# Reading a Binder Interface Through Its Swaps: A LytTR Family Regulator

The most distinctive residue of this site is an aspartate on a target loop, where several neighboring residues of the starting binder already converge. The target is a LytTR family transcriptional regulator from Bacillota, and the sequence shown may be only one of its domains. The binder is a minibinder of 75 residues.

Every structure and every outcome here was computed by a structure prediction model, and none has been tested at the bench. Whether any of these designs really binds is unknown.

Target sequence: MYRRNRMKFTLLQDDDLEVDEIIIKHNANSKTISDLYNYLLNQSKASSSLELYKDDQQFYLSIDDLVFFETDDNVIYAHTIDQAYQTKYKLYELEELLPDSFVRISKSAICNVSYIYSINRNLTSLRLIKFKNTNKEVYVSRMYYPSLKSQLEKRLYNELQKK

Starting binder sequence: SNLEIEIKLKSGIVLRIYQDDEFITFLFTQNGDVALLIYDLKTKKIIKEESSGENPRRAVRIAKGAMEIYLKGLQ

Co-folded model of the target and the binder:
């Protein structure tokens, strides 16, 4: 016998409405349902843009235009092919916010693998990453290279399957 | 397994939670990305974790977050 939670939801089901739907199949805990909904809603609000700063100005840039992030003097910069912008986020927060194309490559950097042109094959030092359409460069540390390589190989496989 | 919860958002997120006496299954989908978690109620451990799509790590992270919320609600 299930204990009833006293809960009132007023949901209007309409196939043409532009609202979220919650379908409750049984007498679940109302707080749990609300917490799940709010959690998922926050995940669905993932913007295709990121709020960034340069000088005294605020910008909203497309995440697709971001090549890499790098820490410089305790400030994290988001790099496009030709500019650098400050971000309010820490690298670990960026790992949570950004699409899976963004991979941690050192303690101080995250790169967008979609922009990688080449990686230096020198096995005894930091590996230099060169990017498409820019002369900007960043290094992947020895510790982080296996994860980066695995992600690159997985993405190449997925690209071939699209055809 | 019985469907306990289905949440569908305009963003394309669909979360389905199935539960029986032994397992809880969490299925997350969004825009071709998929994550599947199976949680064993006796051992209190994830016994299966699968994902696919363009952003499979994100899909798993979101499914695990949803799992933690659901499990807390079972206390």

The aspartate is Asp100 of the target. In the starting design, binder residues Asn55, Arg57 and Arg58 all hydrogen-bonded there. Elsewhere, the binder's first strand ran along the target strand containing Glu21 and Ile23, pairing backbone to backbone through Lys8 and Glu6. Binder residues Ile7, Leu9, Ile13 and Leu15 rested on the target's Leu40, while Ile69, on the binder's helix, covered the target's Leu36 and Tyr39.

Each mutant below was compared with the baseline, meaning the best design up to that point.

## 1. Arg61 to Ala, Ala66 to Glu

With the swaps Arg61 to Ala and Ala66 to Glu, the binder's hold on the target was predicted to be far looser than the baseline's, so the starting design stayed. Both residues sit on the binder's helix. In the baseline, the Arg61 side chain hydrogen-bonded to the backbone of the target's Glu96, and Ala66 lightly touched the target's Leu36 and Tyr39. The model could not place the mutant reliably, so its new contacts are unknown. One likely factor is that Glu66 brought a negative charge to a largely nonpolar patch.

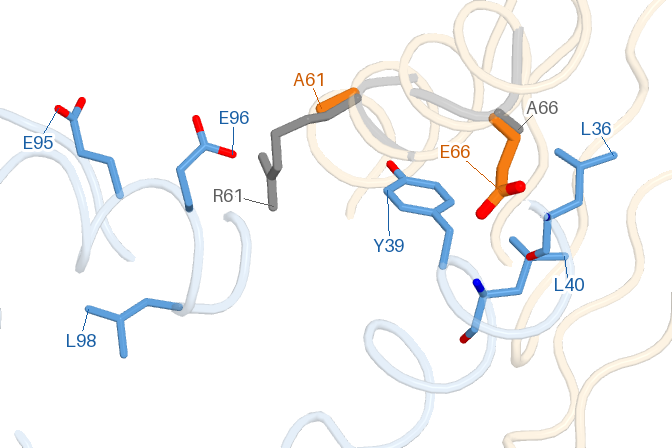
Close-up of Arg61 to Ala and Ala66 to Glu, the mutant laid onto the earlier design's pose, with the old side chains in gray, the new ones in orange and target residues Leu36, Tyr39, Leu40, Glu95, Glu96 and Leu98 in blue. Here and below, any dashes link polar atoms that lie close in one sampled model; the text counts only contacts that most of the models share.

## 2. Glu6 to Leu, Ile7 to Lys

The binder bearing Glu6 to Leu and Ile7 to Lys was predicted to underperform the baseline, which was kept. These neighbors lie on the binder's first strand. Glu6 had paired with the target's Ile23 through its backbone, and Ile7 had packed against the target's Leu36 and Leu40. No reliable pose emerged for the mutant. Lysine's charge probably suited those leucines poorly, though the two swaps were not separated.

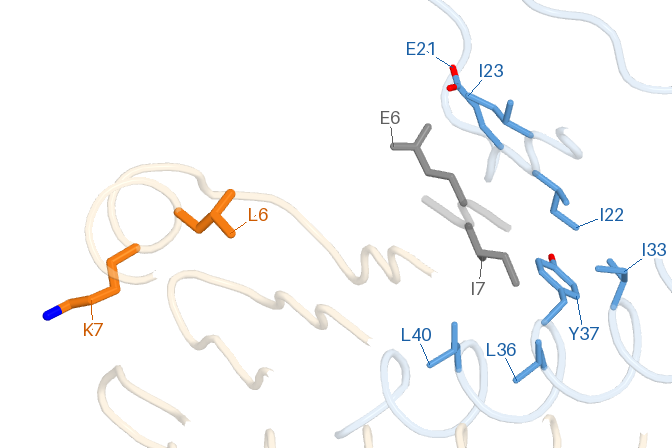
Close-up of Ile7 to Lys and Glu6 to Leu, the mutant laid onto the earlier design's pose, with target residues Glu21, Ile22, Ile23, Ile33, Leu36, Tyr37 and Leu40 drawn.

## 3. Leu3 to Ala, Ala66 to Leu

The predicted effect of Leu3 to Ala with Ala66 to Leu on target engagement was comparable to the baseline, which stayed in place. On the first strand, Leu3 had packed on the target's Lys25, and Ala3 made no steady contact. On the helix, Leu66 packed on the target's Leu36, Tyr39 and Leu40, where Ala66 had made only light contact. Meanwhile the binder's Arg58 lost its hydrogen bond to the backbone of the target's Gln43. Gains and losses may have roughly cancelled.

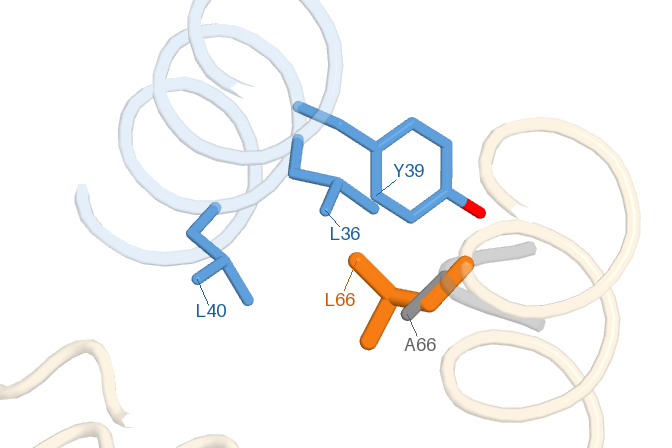
Close-up of Ala66 to Leu, with target residues Leu36, Tyr39 and Leu40 drawn.

## 4. Leu9 to Arg, Lys10 to Leu

With Leu9 to Arg and Lys10 to Leu, the binder's hold was predicted to be looser than the baseline's, and the mutant was set aside. Leu9, at the end of the first strand, had packed on the target's Asp20, Tyr37 and Leu40. Lys10, in the following loop, had lain against the target's Glu18, with its backbone hydrogen-bonded to Asp20. The mutant's pose was too uncertain to read. A plausible reason is that the pair put a charge beside Leu40 and removed one beside Glu18.

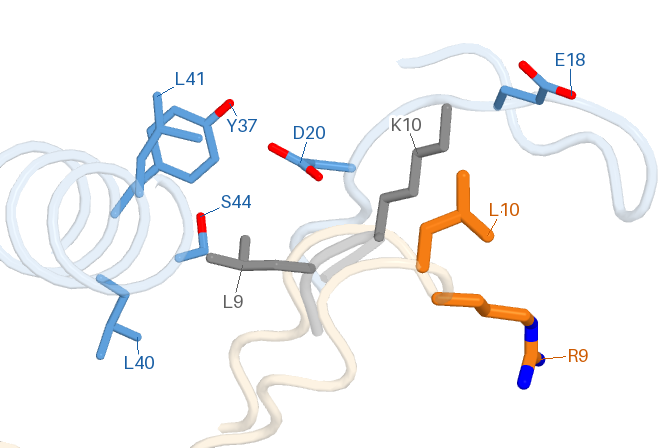
Close-up of Leu9 to Arg and Lys10 to Leu, the mutant laid onto the earlier design's pose, with target residues Glu18, Asp20, Tyr37, Leu40, Leu41 and Ser44 drawn.

## 5. Glu54 to Lys, Asn55 to Tyr

The binder bearing Glu54 to Lys and Asn55 to Tyr was predicted to outperform the baseline, and it became the new baseline. Both residues sit in the loop before the helix. Glu54 had formed a salt bridge with the target's Lys162 but lay near the like-charged Glu159. Lys54 instead formed a salt bridge with the target's Asp64, packed on Pro99 and paired with Asp100 backbone to backbone. Asn55 had met Asp100, whereas Tyr55 packed on the target's Leu98 and Pro99. Opposite charge at 54 and a larger aromatic surface at 55 may both have helped; their shares are unknown.

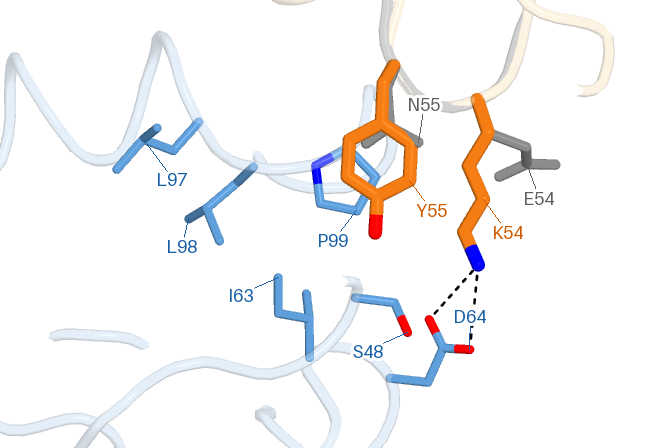
Close-up of Asn55 to Tyr and Glu54 to Lys, the old binder laid onto the new pose, with target residues Ser48, Ile63, Asp64, Leu97, Leu98 and Pro99 drawn.

## 6. Leu9 to Met, Tyr55 to Phe

The predicted effect of Leu9 to Met with Tyr55 to Phe on target engagement was a reduction relative to the baseline, which was retained. Met9 kept the target's Tyr37 and Leu40 and added Leu41, but lost Asp20. Phe55 still packed on the target's Leu98 and Pro99, and also reached Ser48 and Ile63. These contacts do not clearly explain the decline.

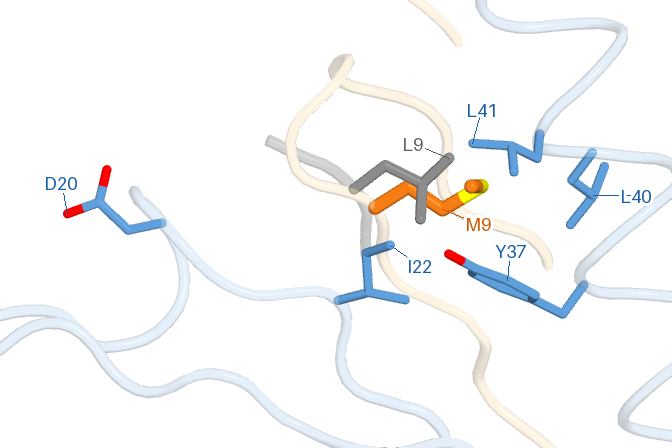
Close-up of Leu9 to Met, with target residues Asp20, Ile22, Tyr37, Leu40 and Leu41 drawn.

## 7. Glu68 to Arg

With Glu68 to Arg alone, the binder's hold on the target was predicted to stay as it was, and the baseline did not change. Residue 68 lies on the binder's helix, and neither side chain made steady contact with the target. Even a reversal of charge had little predicted effect here, presumably because the position is away from the interface.

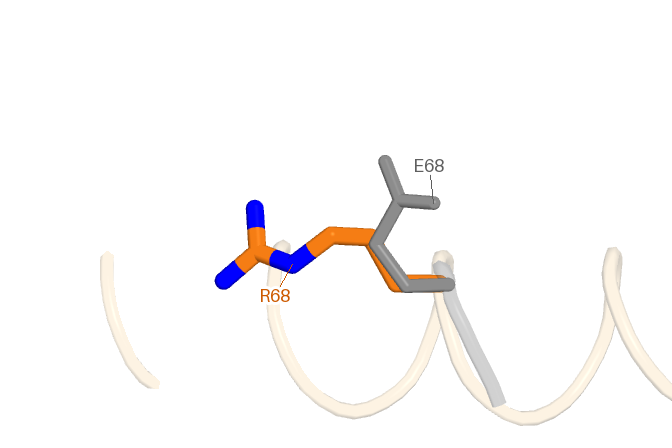
Close-up of Glu68 to Arg, with no target residue close enough to be drawn.

## 8. Glu4 to Asp, Lys8 to Arg

The binder bearing Glu4 to Asp and Lys8 to Arg was predicted to perform like the baseline, which remained. Both positions are on the first strand. Residue 4 kept its backbone pairing with the target's Lys25, but Asp4 packed on Lys25 where Glu4 had engaged His26. Residue 8 kept its backbone pairing with the target's Glu21, and the Arg8 side chain also hydrogen-bonded to the backbone of Leu12. Each swap preserved the sign of the charge, which may be why little changed.

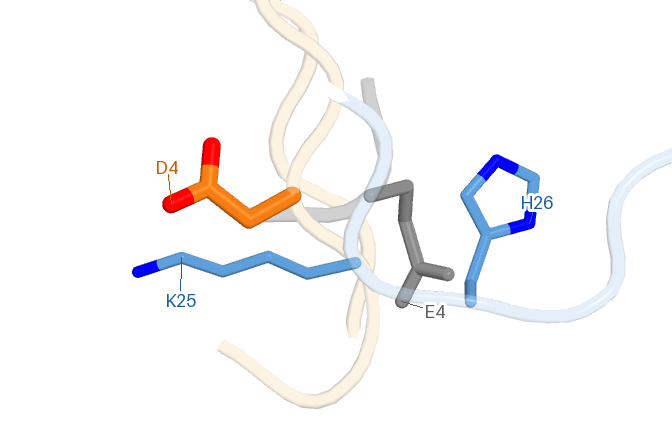
Close-up of Glu4 to Asp, with target residues Lys25 and His26 drawn.

## 9. Ser11 to Leu, Phe28 to Tyr, Ala66 to Tyr

The predicted effect of Ser11 to Leu, Phe28 to Tyr and Ala66 to Tyr on target engagement was a large reduction relative to the baseline, which was kept. Ser11, in a loop, had only brushed the target's Ser44; Phe28, on the third strand, had packed on Leu40; and Ala66 had packed on Tyr39. The model gave no dependable pose. Tyrosine is much bulkier than alanine, so crowding at 66 is possible, but no single swap can be blamed.

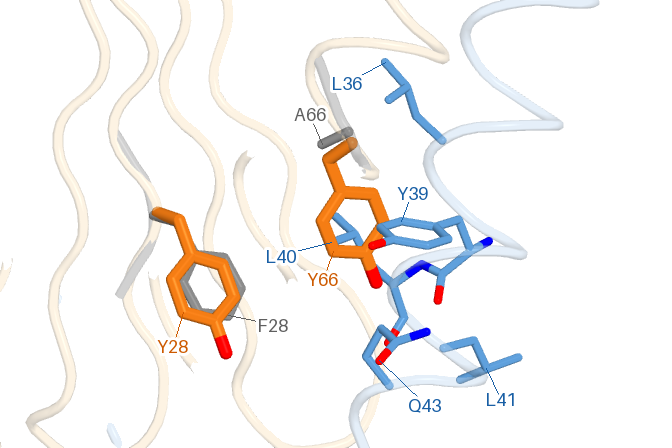
Close-up of Ala66 to Tyr and Phe28 to Tyr, the mutant laid onto the earlier design's pose, with target residues Leu36, Tyr39, Leu40, Leu41 and Gln43 drawn.

## 10. Glu6 to Ile, Lys8 to Leu, Ile69 to Lys

With Glu6 to Ile, Lys8 to Leu and Ile69 to Lys, the binder's hold was predicted to be looser than the baseline's, so the mutant was not carried forward. The strand's backbone pairings with the target's Ile23 and Glu21 disappeared, leaving slight touches on Ile24 and Ile22. On the helix, Lys69 kept the target's Tyr39 but lost Asp35 and Leu36. Lysine's charge is a likely poor match for Leu36, though the strand swaps may have mattered as much.

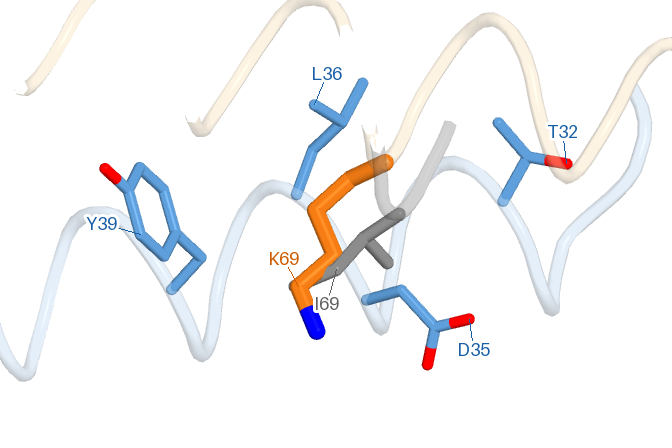
Close-up of Ile69 to Lys, with target residues Thr32, Asp35, Leu36 and Tyr39 drawn.

## 11. Lys8 to His, Lys54 to His

The binder bearing Lys8 to His and Lys54 to His was predicted to underperform the baseline, which stayed. His8 lost the backbone pairing with the target's Glu21 and only grazed Leu11, Glu21 and Ile22. His54 kept its backbone pairing with Asp100 but lost the salt bridge with Asp64 and the packing on Pro99. Histidine is shorter than lysine and less reliably charged, which may account for the missing salt bridge.

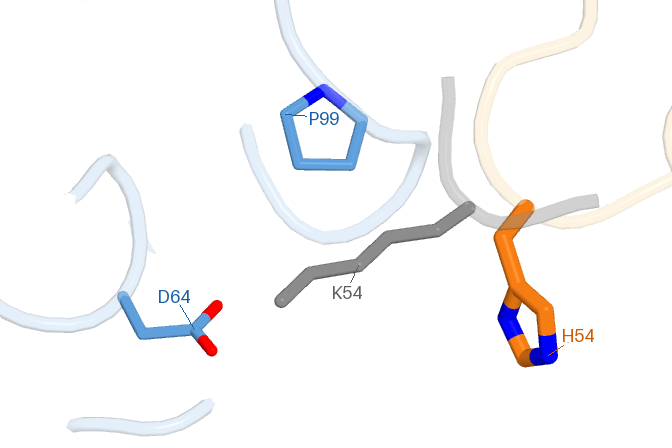
Close-up of Lys54 to His, with target residues Asp64 and Pro99 drawn.

## 12. Leu3 to Phe, Asn31 to Asp, Glu68 to Arg

The predicted effect of Leu3 to Phe, Asn31 to Asp and Glu68 to Arg on target engagement was an improvement over the baseline, and the triple mutant took its place. Asp31, in a loop, formed a salt bridge with the target's Lys45, which Asn31 had not contacted. The backbone of the binder's Ser11 also hydrogen-bonded to Lys45, and Tyr55 gained contacts with the target's Ala46 and Ser47. Phe3 lost the packing on Lys25, and Arg68 touched nothing. Opposite charge makes Asp31 a plausible contributor, but the trial did not isolate it.

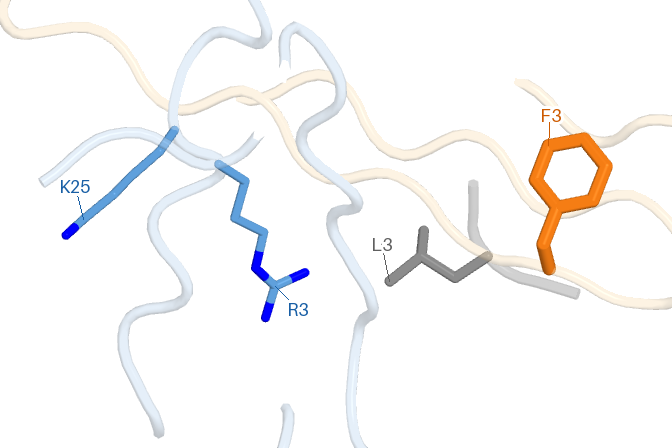
Close-up of Leu3 to Phe, with target residues Arg3 and Lys25 drawn.

## 13. Pro56 to Gly

With Pro56 to Gly alone, the binder's hold on the target was predicted to be tighter than the baseline's, and this mutant became the new baseline. Residue 56 begins the binder's helix. Pro56 had packed on the target's Asp100, while Gly56 hydrogen-bonded to it through its backbone. Proline's ring limits backbone hydrogen bonding and glycine has no such limit, a likely reason for the gain. Backbone pairings from the binder's Glu4 and Glu6 to the target's Lys25 and Ile23 also appeared, although Arg57 lost some hydrogen bonds.

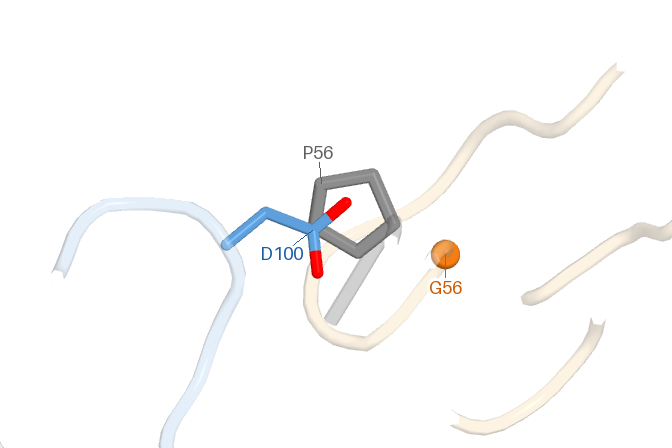
Close-up of Pro56 to Gly, with target residue Asp100 drawn.

## 14. Leu9 to Arg, Ser11 to Glu, Lys54 to Phe

The binder bearing Leu9 to Arg, Ser11 to Glu and Lys54 to Phe was predicted to fall far short of the baseline, which was kept. Arg9 packed on the target's Leu40 and Leu41 but lost Asp20 and Tyr37. Glu11 packed on Lys45 but gave up its backbone hydrogen bond there. Phe54 kept Pro99 and the backbone pairing with Asp100, yet, being uncharged, could not form the salt bridge with Asp64. That loss may have contributed, alongside the other two swaps.

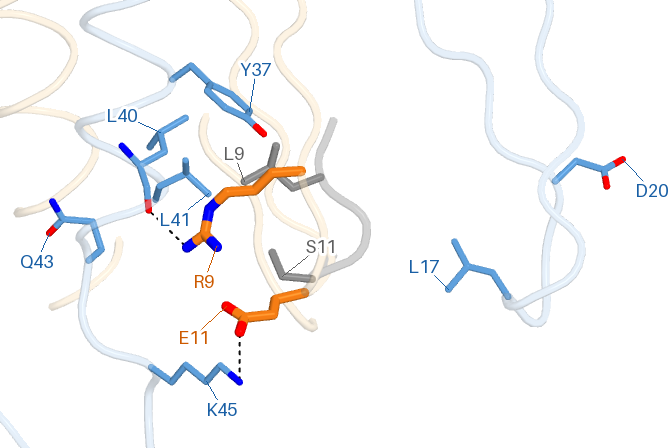
Close-up of Leu9 to Arg and Ser11 to Glu, with target residues Leu17, Asp20, Tyr37, Leu40, Leu41, Gln43 and Lys45 drawn.

## 15. Arg58 to Ser

The predicted effect of Arg58 to Ser alone on target engagement was a reduction relative to the baseline, which was retained. On the helix, the Arg58 side chain had hydrogen-bonded to the backbone of the target's Ser44 and packed on Ala46. Ser58 made no steady contact, most likely because its side chain is much shorter. Hydrogen bonds from the binder's Ser11 and Arg61 to the target were lost as well.

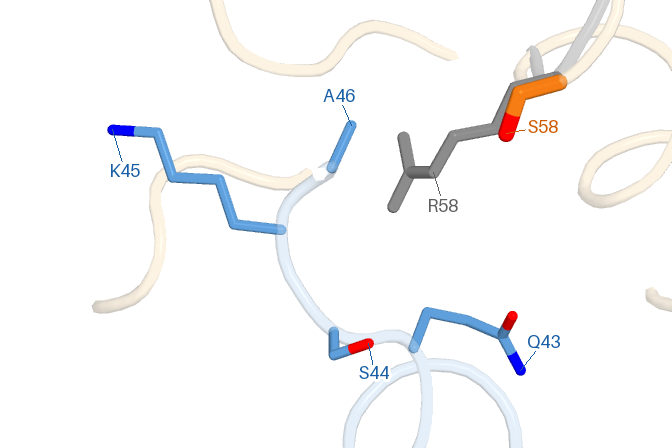
Close-up of Arg58 to Ser, with target residues Gln43, Ser44, Lys45 and Ala46 drawn.

## 16. Arg16 to Leu, Arg58 to His

With Arg16 to Leu and Arg58 to His, the binder's hold was predicted to be looser than the baseline's, and the mutant was dropped. Arg16, on the second strand, had barely met the target's Leu11, and Leu16 made no steady contact. His58 only skimmed the target's Ser44, Ala46 and Glu96, without the hydrogen bond to Ser44. Histidine's shorter reach may explain this, though Arg16 changed too.

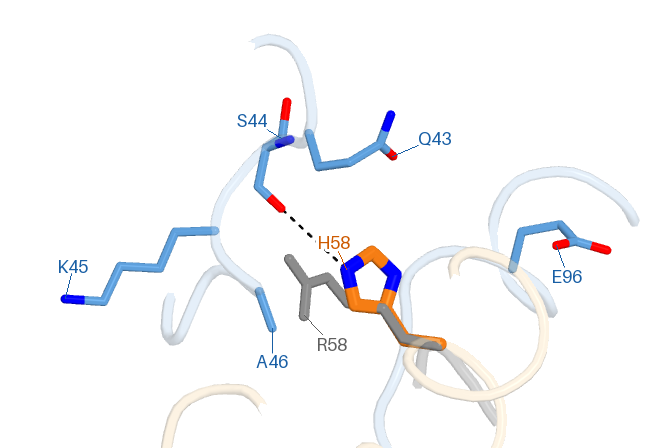
Close-up of Arg58 to His, with target residues Gln43, Ser44, Lys45, Ala46 and Glu96 drawn.

## 17. Arg57 to His

The binder bearing Arg57 to His alone was predicted to underperform the baseline, which stayed. The Arg57 side chain had hydrogen-bonded to the backbone of the target's Pro99, Asp100 and Phe102. His57 still engaged Asp100 and reached the backbone of Leu98, but lost those earlier side-chain links. Arginine's greater length and hydrogen-bonding capacity probably suit this loop better. The salt bridge between the binder's Asp31 and the target's Lys45 also vanished.

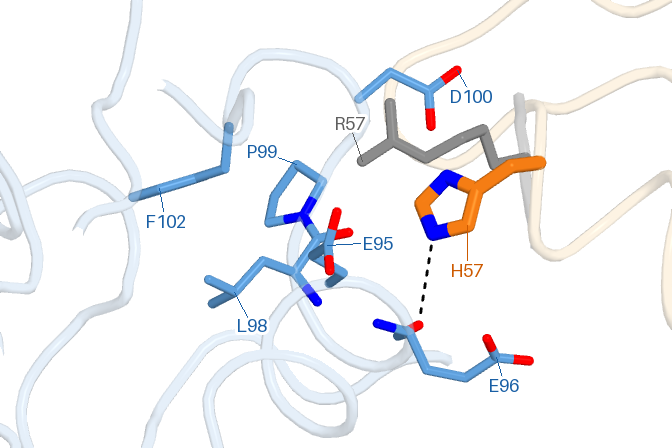
Close-up of Arg57 to His, with target residues Glu95, Glu96, Leu98, Pro99, Asp100 and Phe102 drawn.

## The best design

The overall best was the mutant from trial 13, which combined Leu3 to Phe, Asn31 to Asp, Glu54 to Lys, Asn55 to Tyr, Pro56 to Gly and Glu68 to Arg. It was predicted to be far better than the starting design, with a confidently modelled interface.

Best binder sequence: SNFEIEIKLKSGIVLRIYQDDEFITFLFTQDGDVALLIYDLKTKKIIKEESSGKYGRRAVRIAKGAMRIYLKGLQ

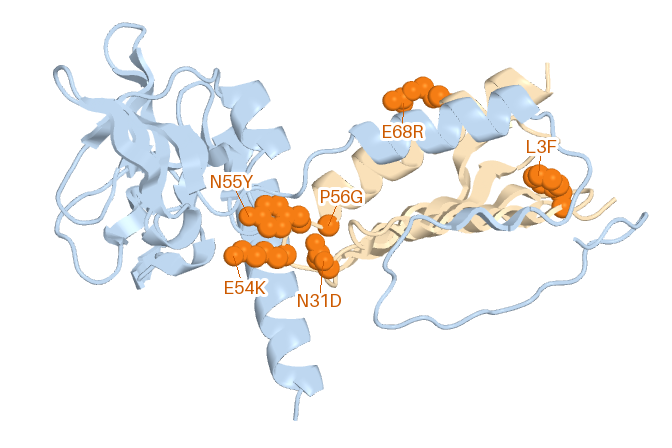
The whole final complex, with the target in pale blue, the binder in pale orange and the side chains that differ from the start as orange spheres.

## What this target wants from a binder

The predictions favor a binder that grips the loop around the target's Asp100 from the start of its helix. Glycine at 56 and arginine at 57 have the clearest support, since each was tested alone. Arginine at 58 is also favored: serine alone did worse, and histidine did worse alongside another swap. Lysine at 54, facing Asp64, and tyrosine at 55, over Leu98 and Pro99, arrived together in an improved mutant. Later replacements at both positions fared worse, but always in company.

Around the target's Leu36, Tyr39 and Leu40, the predictions favor nonpolar side chains: isoleucine at 7 and 69, and leucine at 9. Lysine or arginine at these positions is best avoided, though every such test included other swaps. Position 66 seems to accept alanine or leucine, while glutamate and tyrosine appeared only in mutants that did far worse.

Along the first strand, the aim is to keep the backbone pairing with the target's Glu21 and Ile23. Glutamate at 6 and lysine at 8 are the safer choices. Arginine at 8 was tolerated, whereas leucine and histidine accompanied declines. Near the target's Lys45, aspartate at 31 looks promising but unproven on its own, and serine at 11 is better left alone.

Position 68 appears free to vary, because reversing its charge alone changed little. The broad lesson is to match charge to charge at the loops, keep the helix-facing patch nonpolar, and protect the arginines that reach the target's backbone.